Designing a minibinder against the endoribonuclease YbeY

A tryptophan on a helix of the target, the endoribonuclease YbeY from Mycobacteriales, was the landmark of this binding site. Beside it lay an arginine, and nearby strands and loops offered a mix of hydrophobic and acidic side chains. All structures and binding outcomes described here were computational estimates, and none was measured.

Target sequence: MSIEFINESGYDGVNEEMLIDVCSYALGCLDVNPDAECTITAVDLDTIADLHVRWMDLEGPTDVMSFPMDELTPGASAGRPDAVEAGPAMLGDIVLCPEFAQRQATAAGHSLGHELALLTVHGCLHLLGYDHTTAAEEKEMFGLQNELLADWYEDLAARGVSYQPKPSGPKAFPDAAERAELDKEVPGGGI

Starting binder, 63 residues: QNDFFAYFPIEERILLRNLEYYMKKYGKYDEEKQIEFYEEALEMLEEGIPPREVLKIFKKVIQ

The two are predicted to dock like this:
Amino acid sequence: MSIEFINESGYDGVNEEMLIDVCSYALGCLDVNPDAECTITAVDLDTIADLHVRWMDLEGPTDVMSFPMDELTPGASAGRPDAVEAGPAMLGDIVLCPEFAQRQATAAGHSLGHELALLTVHGCLHLLGYDHTTAAEEKEMFGLQNELLADWYEDLAARGVSYQPKPSGPKAFPDAAERAELDKEVPGGGI
Amino acid sequence: QNDFFAYFPIEERILLRNLEYYMKKYGKYDEEKQIEFYEEALEMLEEGIPPREVLKIFKKVIQ
Repeated sequence: MSIEFINESGYDGVNEEMLIDVCSYALGCLDVNPDAECTITAVDLDTIADLHVRWMDLEGPTDVMSFPMDELTPGASAGRPDAVEAGPAMLGDIVLCPEFAQRQATAAGHSLGHELALLTVHGCLHLLGYDHTTAAEEKEMFGLQNELLADWYEDLAARGVSYQPKPSGPKAFPDAAERAELDKEVPGGGI
Repeated sequence: QNDFFAYFPIEERILLRNLEYYMKKYGKYDEEKQIEFYEEALEMLEEGIPPREVLKIFKKVIQ
């Protein structure tokens, strides 16, 4: 995987190595082409709110946005034995707002690091064509997101890596309904 | 990677990287024509055309 991180948010609490690691882990678990490319950019509240309006026609800031290069099908494997070899796999961009994510983390009772890792996995799934426009899609996407994140924590422990985020409480791995409830409690986050 | 667009604000970078990807996928355009497409797309964006609409327009043309 070739994953770039760019911090344009002015927020110092973002661990670049951790976000690259969780993104690479999630894509690898989903059998994405090992030559896949992705960019993760952290931006401030005003910037993500502008993107949210101009790309989604939705007012206010948000926690993460994804900009896939292609329309992919969930569960498709670029490395399948019977597949035609794909060219370079440019997945697209994941845009995070660390300041908004901090508000969510505070409301949920877990660390910013955990929140950003969760949002990065969520963004990876969107790049791969997962969505949550129906209840069935929503259940599948959030279930997979939480499974990948939990498996990543086990992998970090096995590697003894020092940047381990600290999940805490029952809201660390929310389903869609729990996430929606948490988002209503975010200060200044009138989405 | 993507040093070519590092100058641009993030919205423009996302737009231009999408255009670059699509032009490379179809393999039809020399560098001079690619720059023309970038300039036209940036003008539409500055005029307030939503970036998803700009991409739709260019995806039809680039074929």

In the starting model, the binder's second helix laid Ile10 and Ile14 against the target's strands, with Ile14 also reaching that tryptophan, Trp55. Charged side chains along the helix paired with target Glu8, Arg54, Asp70 and Asp93, while the fourth helix also rested on Trp55. Each variant was made from the best design so far, called the parent sequence.

The first edit, Gln1Asp, changed the binder's N-terminal residue, which only grazed target Ser2, Glu4 and Glu37. It was predicted to be neutral and was not kept. The aspartate found no lasting partner, suggesting that those glancing contacts mattered little.

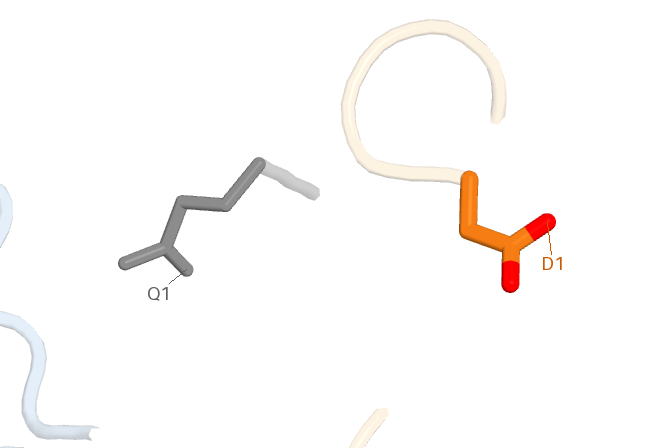
Gln1Asp, with no target residue near enough to draw; close-ups show the old side chain in gray, the new one in orange and target residues in blue. In every panel, a dashed line is a polar contact in that particular model; a bond that most other predictions lack is treated as absent in the text.

Ile14Leu reshaped a second-helix side chain that lay against target Trp55, Phe67 and Asp93. The variant was predicted to bind more tightly and became the parent sequence. Leucine kept those partners and added target Leu51. Elsewhere, binder Asn18 gained a hydrogen bond to the backbone of target Met69, and binder Glu11 lost one to Trp55. Leucine branches farther from the backbone than isoleucine, which may have suited both the helix and this largely hydrophobic patch.

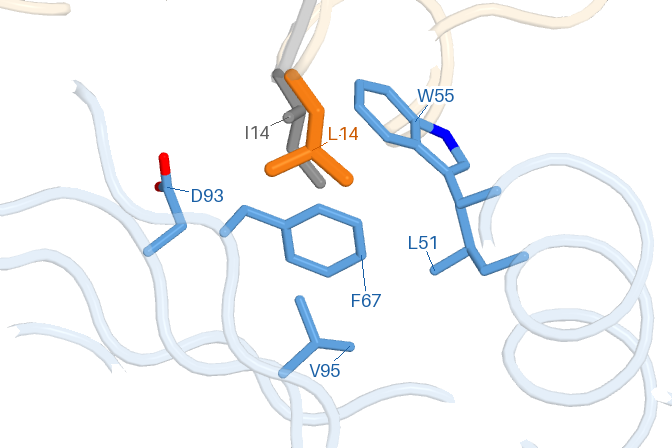
Ile14Leu among target Leu51, Trp55, Phe67, Asp93 and Val95.

Leu14Asn put a polar amide in place of that leucine and its contacts with target Leu51, Trp55, Phe67 and Asp93. The edit was predicted to be strongly deleterious, and leucine stayed. The complex could not be modelled reliably, so no new contacts could be read. Asparagine probably paid for shedding water without replacing the hydrophobic packing.

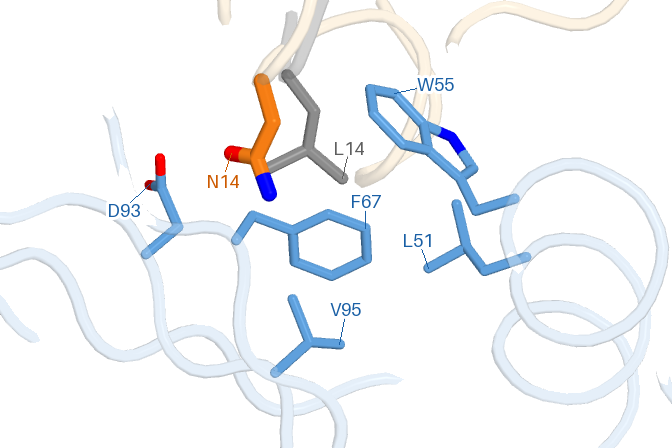
Leu14Asn among target Leu51, Trp55, Phe67, Asp93 and Val95.

Asn2Phe altered a binder loop residue that had no stable contact with the target. Predicted binding was essentially unchanged, and the edit was dropped. The ring likewise found nothing to rest on, while binder Asp3 came near the similarly charged target Glu4 at no apparent cost.

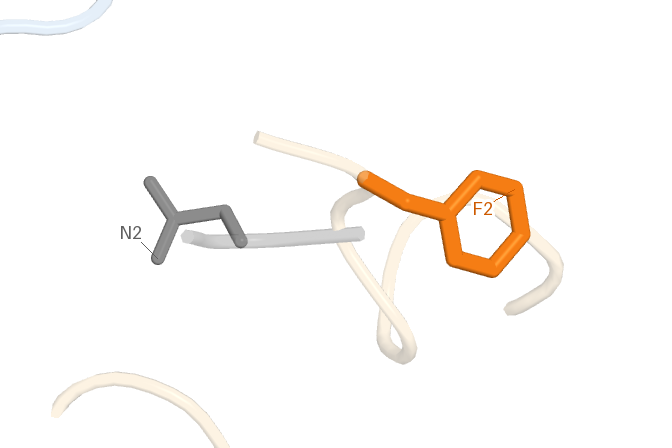
Asn2Phe, with no target residue within drawing distance.

Gln1Thr/Ile10Arg changed both the terminal glutamine, now lying against target Glu37, and a second-helix isoleucine that touched target Thr41, Leu51 and Val95. This was a far poorer predicted binder and was discarded. No dependable bound structure emerged. A long, charged arginine in a mostly nonpolar patch was a plausible cause, but neither edit was tested alone.

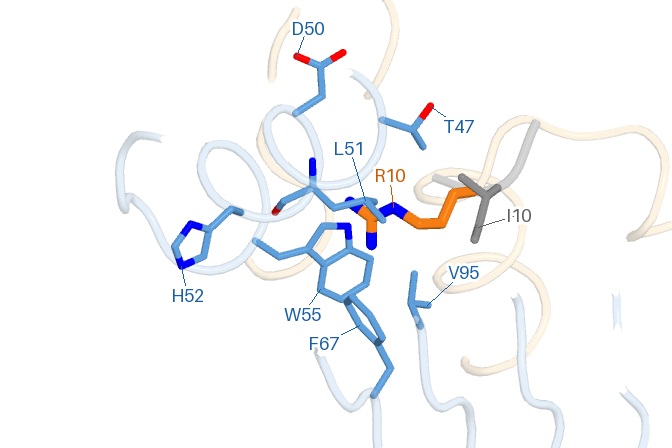
Ile10Arg near target Thr47, Asp50, Leu51, Trp55 and Val95.

Asn2Lys/Glu11Asp combined another change at the free loop position with a shortening of binder Glu11, which leaned on target Leu51 and Arg54 and formed a salt bridge with the latter. The pair was expected neither to help nor to hurt, so the parent sequence stood. Lys2 made no regular contact. Asp11 lost the packing but kept the salt bridge, suggesting that the packing was dispensable.

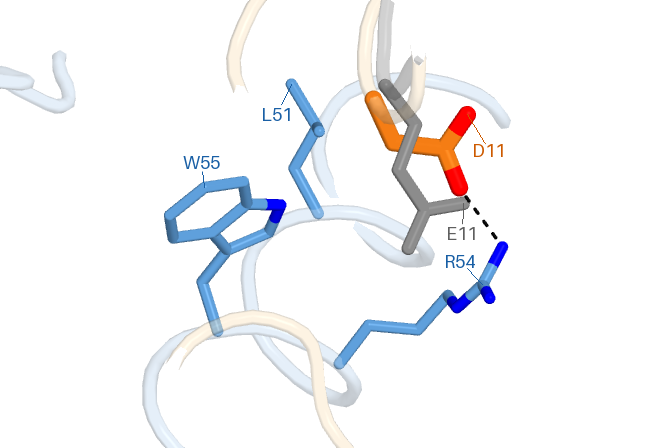
Glu11Asp beside target Leu51, Arg54 and Trp55.

Leu45Val edited a residue in the binder's third helix that made a backbone hydrogen bond to target Arg54. The prediction was neutral, and leucine was retained. Valine had no persistent target contact, and binder Glu11 drew close to another acid, target Asp50. The hydrogen bond apparently contributed little.

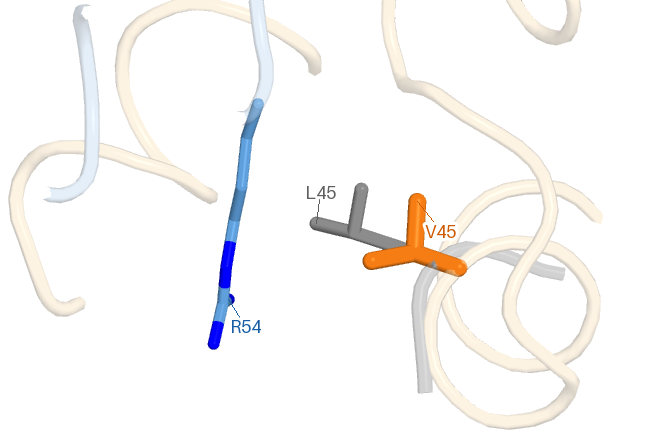
Leu45Val with target Arg54.

Tyr21Glu replaced a second-helix ring that lay on target Met69 and Asp70 and hydrogen-bonded to Asp70. It was predicted to diminish binding and was not adopted. Glutamate touched target Met69 and Met90 but no longer Asp70, and binder Asn18 lost its bond to the Met69 backbone. An acid was probably a poor substitute for a broad ring whose hydroxyl could donate a hydrogen bond to aspartate.

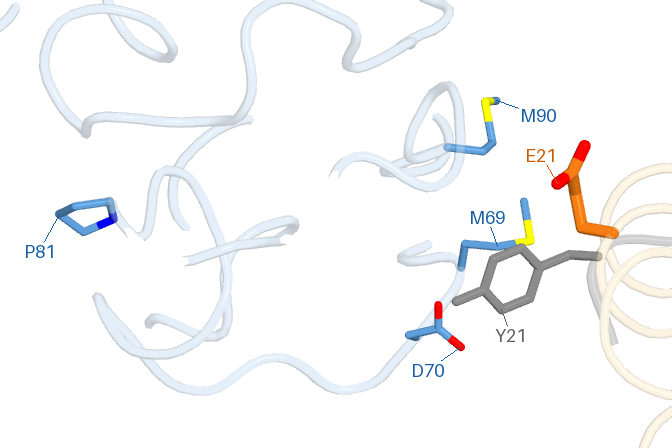
Tyr21Glu among target Met69, Asp70, Pro81 and Met90.

In the fourth helix, Arg52Asn shortened a residue that rested on target Trp55 and hydrogen-bonded to its backbone. The variant was predicted to bind about as tightly as the parent sequence, which stayed in place. Asparagine reproduced both interactions, so arginine's charge and length seemed unnecessary here.

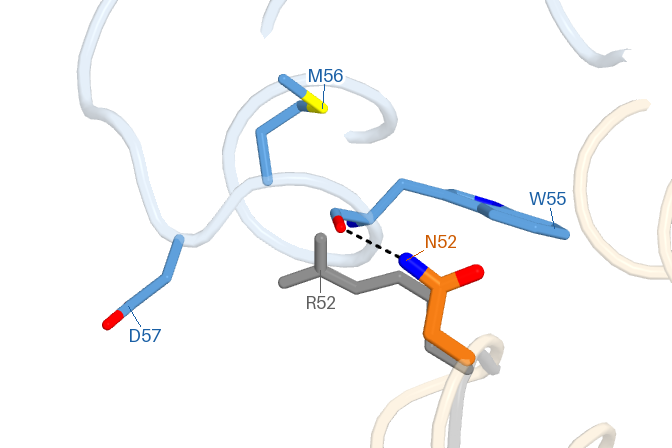
Arg52Asn beside target Trp55, Met56 and Asp57.

Leu45Pro returned to the third-helix leucine with the backbone bond to target Arg54. It was expected to hurt greatly and was rejected. Proline held no target contact, binder Asn18 lost its bond to the target Met69 backbone, and binder Arg17 settled against target Met69 and Met90. Since valine had given up the Arg54 bond harmlessly, the likelier cause was proline distorting the helix and shifting the interface.

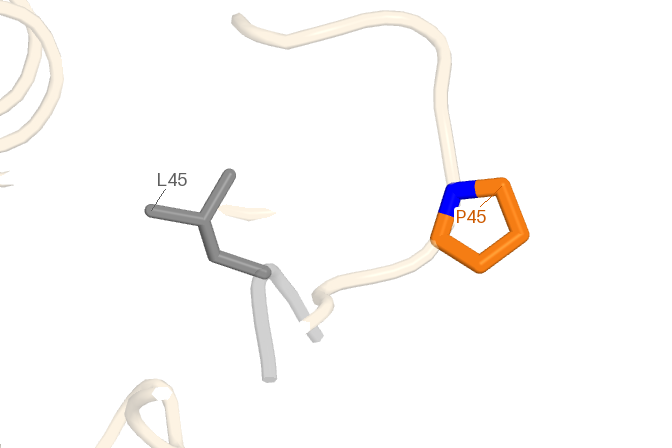
Leu45Pro, with no target residue close enough to show.

Leu15Ile/Asn18Arg changed two second-helix residues. Leu15 had only brushed target Trp55, while Asn18 touched target Met69 and bonded to its backbone. Together the edits were predicted to boost binding, and both entered the parent sequence. Ile15 now sat against Trp55, although binder Leu14 lost touch with target Leu51. Arg18 lay along target Phe67 and Met69, hydrogen-bonded to the Phe67 backbone and formed a salt bridge with target Asp93. Arginine's long stem and charged tip plausibly suited a hydrophobic surface next to an acid, but the gain could not be assigned to either edit alone.

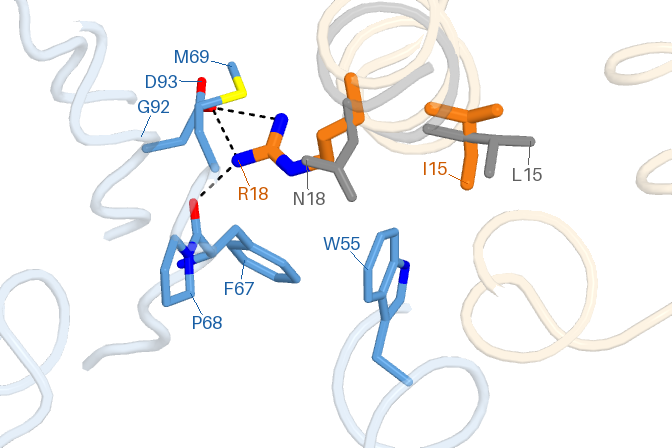
Leu15Ile/Asn18Arg with target Trp55, Phe67, Met69 and Asp93.

Ile10Val/Leu45Glu trimmed the isoleucine lying on target Thr41, Leu51 and Val95 and replaced a leucine that now only skimmed target Arg54. The combination was predicted to be neutral and was set aside. Val10 touched target Thr41 and Val43 and made a backbone hydrogen bond to target Glu8, while binder Arg13 gained a bond to Thr41. Glu45 formed a salt bridge with Arg54, as binder Glu11 left that arginine and approached target Asp50. Gains and losses may have cancelled.

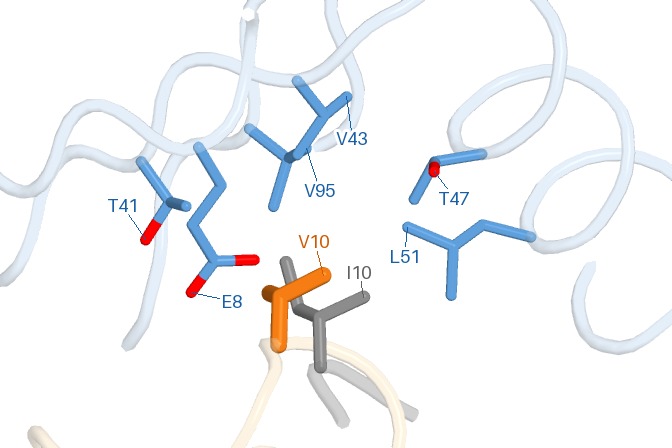
Ile10Val among target Glu8, Thr41, Val43, Leu51 and Val95.

Arg17Met/Arg18Gln replaced both binder arginines that paired with target Asp93, the second of which also held target Phe67 and Met69. The variant was predicted to bind much more weakly, so the arginines remained. Met17 scarcely reached Met69 and Asp93, while Gln18 touched Met69 and bonded to the backbone of target Pro68. Losing the charge pairing with Asp93 was a likely explanation, though each edit's share was unknown.

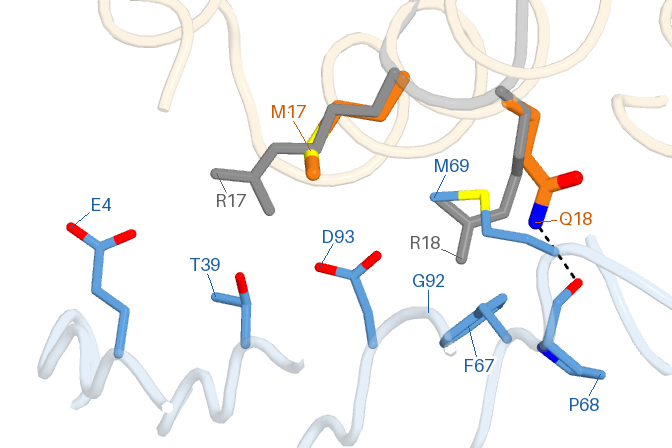
Arg17Met/Arg18Gln near target Thr39, Phe67, Pro68, Met69 and Asp93.

Glu32Lys reversed a charge at a third-helix position with no regular partner on the target. It made no clear difference to predicted binding and was left out. The lysine also stayed off the interface, probably explaining the tolerance, and binder Asp3 again approached target Glu4.

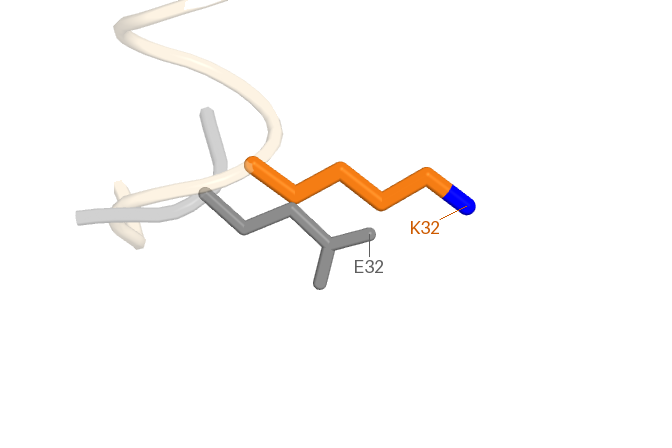
Glu32Lys, with no target residue near enough to appear.

Glu11Asp/Glu39Lys shortened the acid that lay on and paired with target Arg54, and reversed a third-helix charge outside the interface. The result was neither a better nor a poorer predicted binder, and neither edit was carried forward. Lys39 remained unengaged, and Asp11 once more kept the salt bridge without the packing, suggesting that either acid could serve.

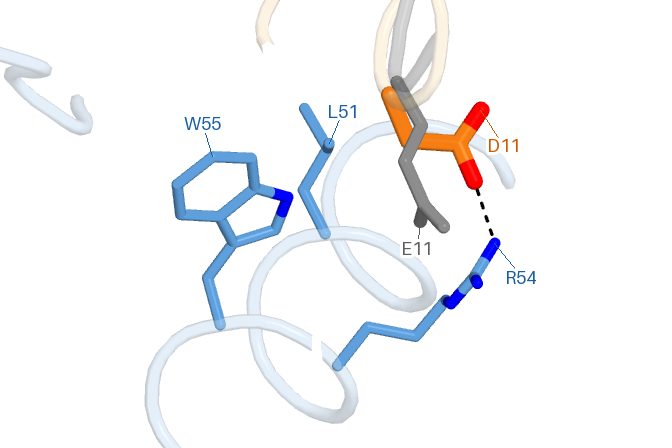
Glu11Asp with target Leu51, Arg54 and Trp55.

Ala6Lys lengthened a first-helix residue that had no consistent target contact. The edit was predicted to be neutral and was not retained. Lysine did form a salt bridge with target Glu4, but such a pair at the rim may gain little over contact with water.

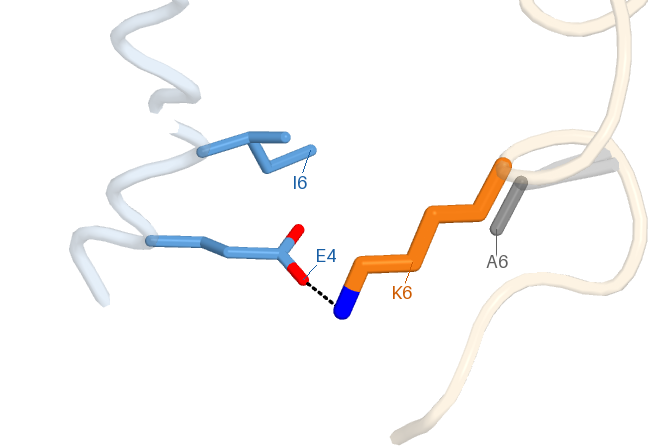
Ala6Lys beside target Glu4 and Ile6.

The best design overall carried Ile14Leu/Leu15Ile/Asn18Arg. It was a far better predicted binder than the starting design, and its interface was modelled with confidence.

Final sequence: QNDFFAYFPIEERLILRRLEYYMKKYGKYDEEKQIEFYEEALEMLEEGIPPREVLKIFKKVIQ

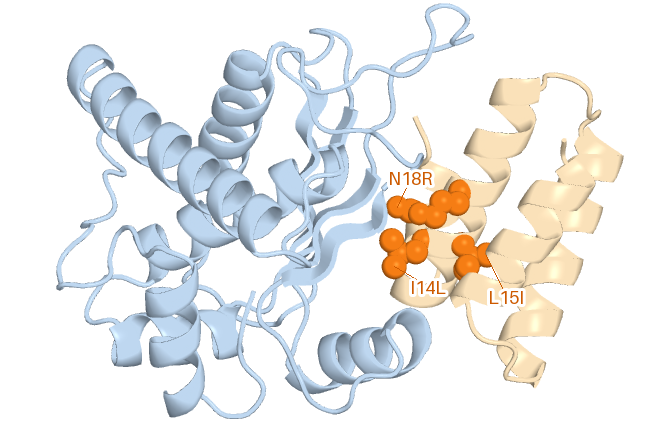
The whole final complex, with the target in pale blue, the binder in pale orange and side chains that differ from the start as orange spheres.

The predictions favored a binder whose second helix carried the interface, with hydrophobic side chains at positions 10, 14 and 15 facing the target surface around Leu51, Trp55, Phe67 and Val95. Leucine at 14 was the only gain shown in isolation, while isoleucine at 15 came together with arginine at 18. They also favored arginines at 17 and 18 opposite target Asp93, and tyrosine over glutamate at 21 beside target Met69 and Asp70. Either acid at binder position 11 could pair with target Arg54, and either arginine or asparagine at 52 could hold Trp55. Binder Pro51 and Leu55 also lay on that tryptophan, and binder Arg13 and Lys25 paired with target Glu8 and Asp70, but none of these four was varied.

The changes to avoid, by these predictions, were a polar residue at 14, an acid at 21, proline at 45 and, on the evidence of paired edits, arginine at 10 or the joint loss of the arginines at 17 and 18. Edits at binder positions 1, 2, 6, 32 and 39 brought no predicted gain, even when a new salt bridge formed.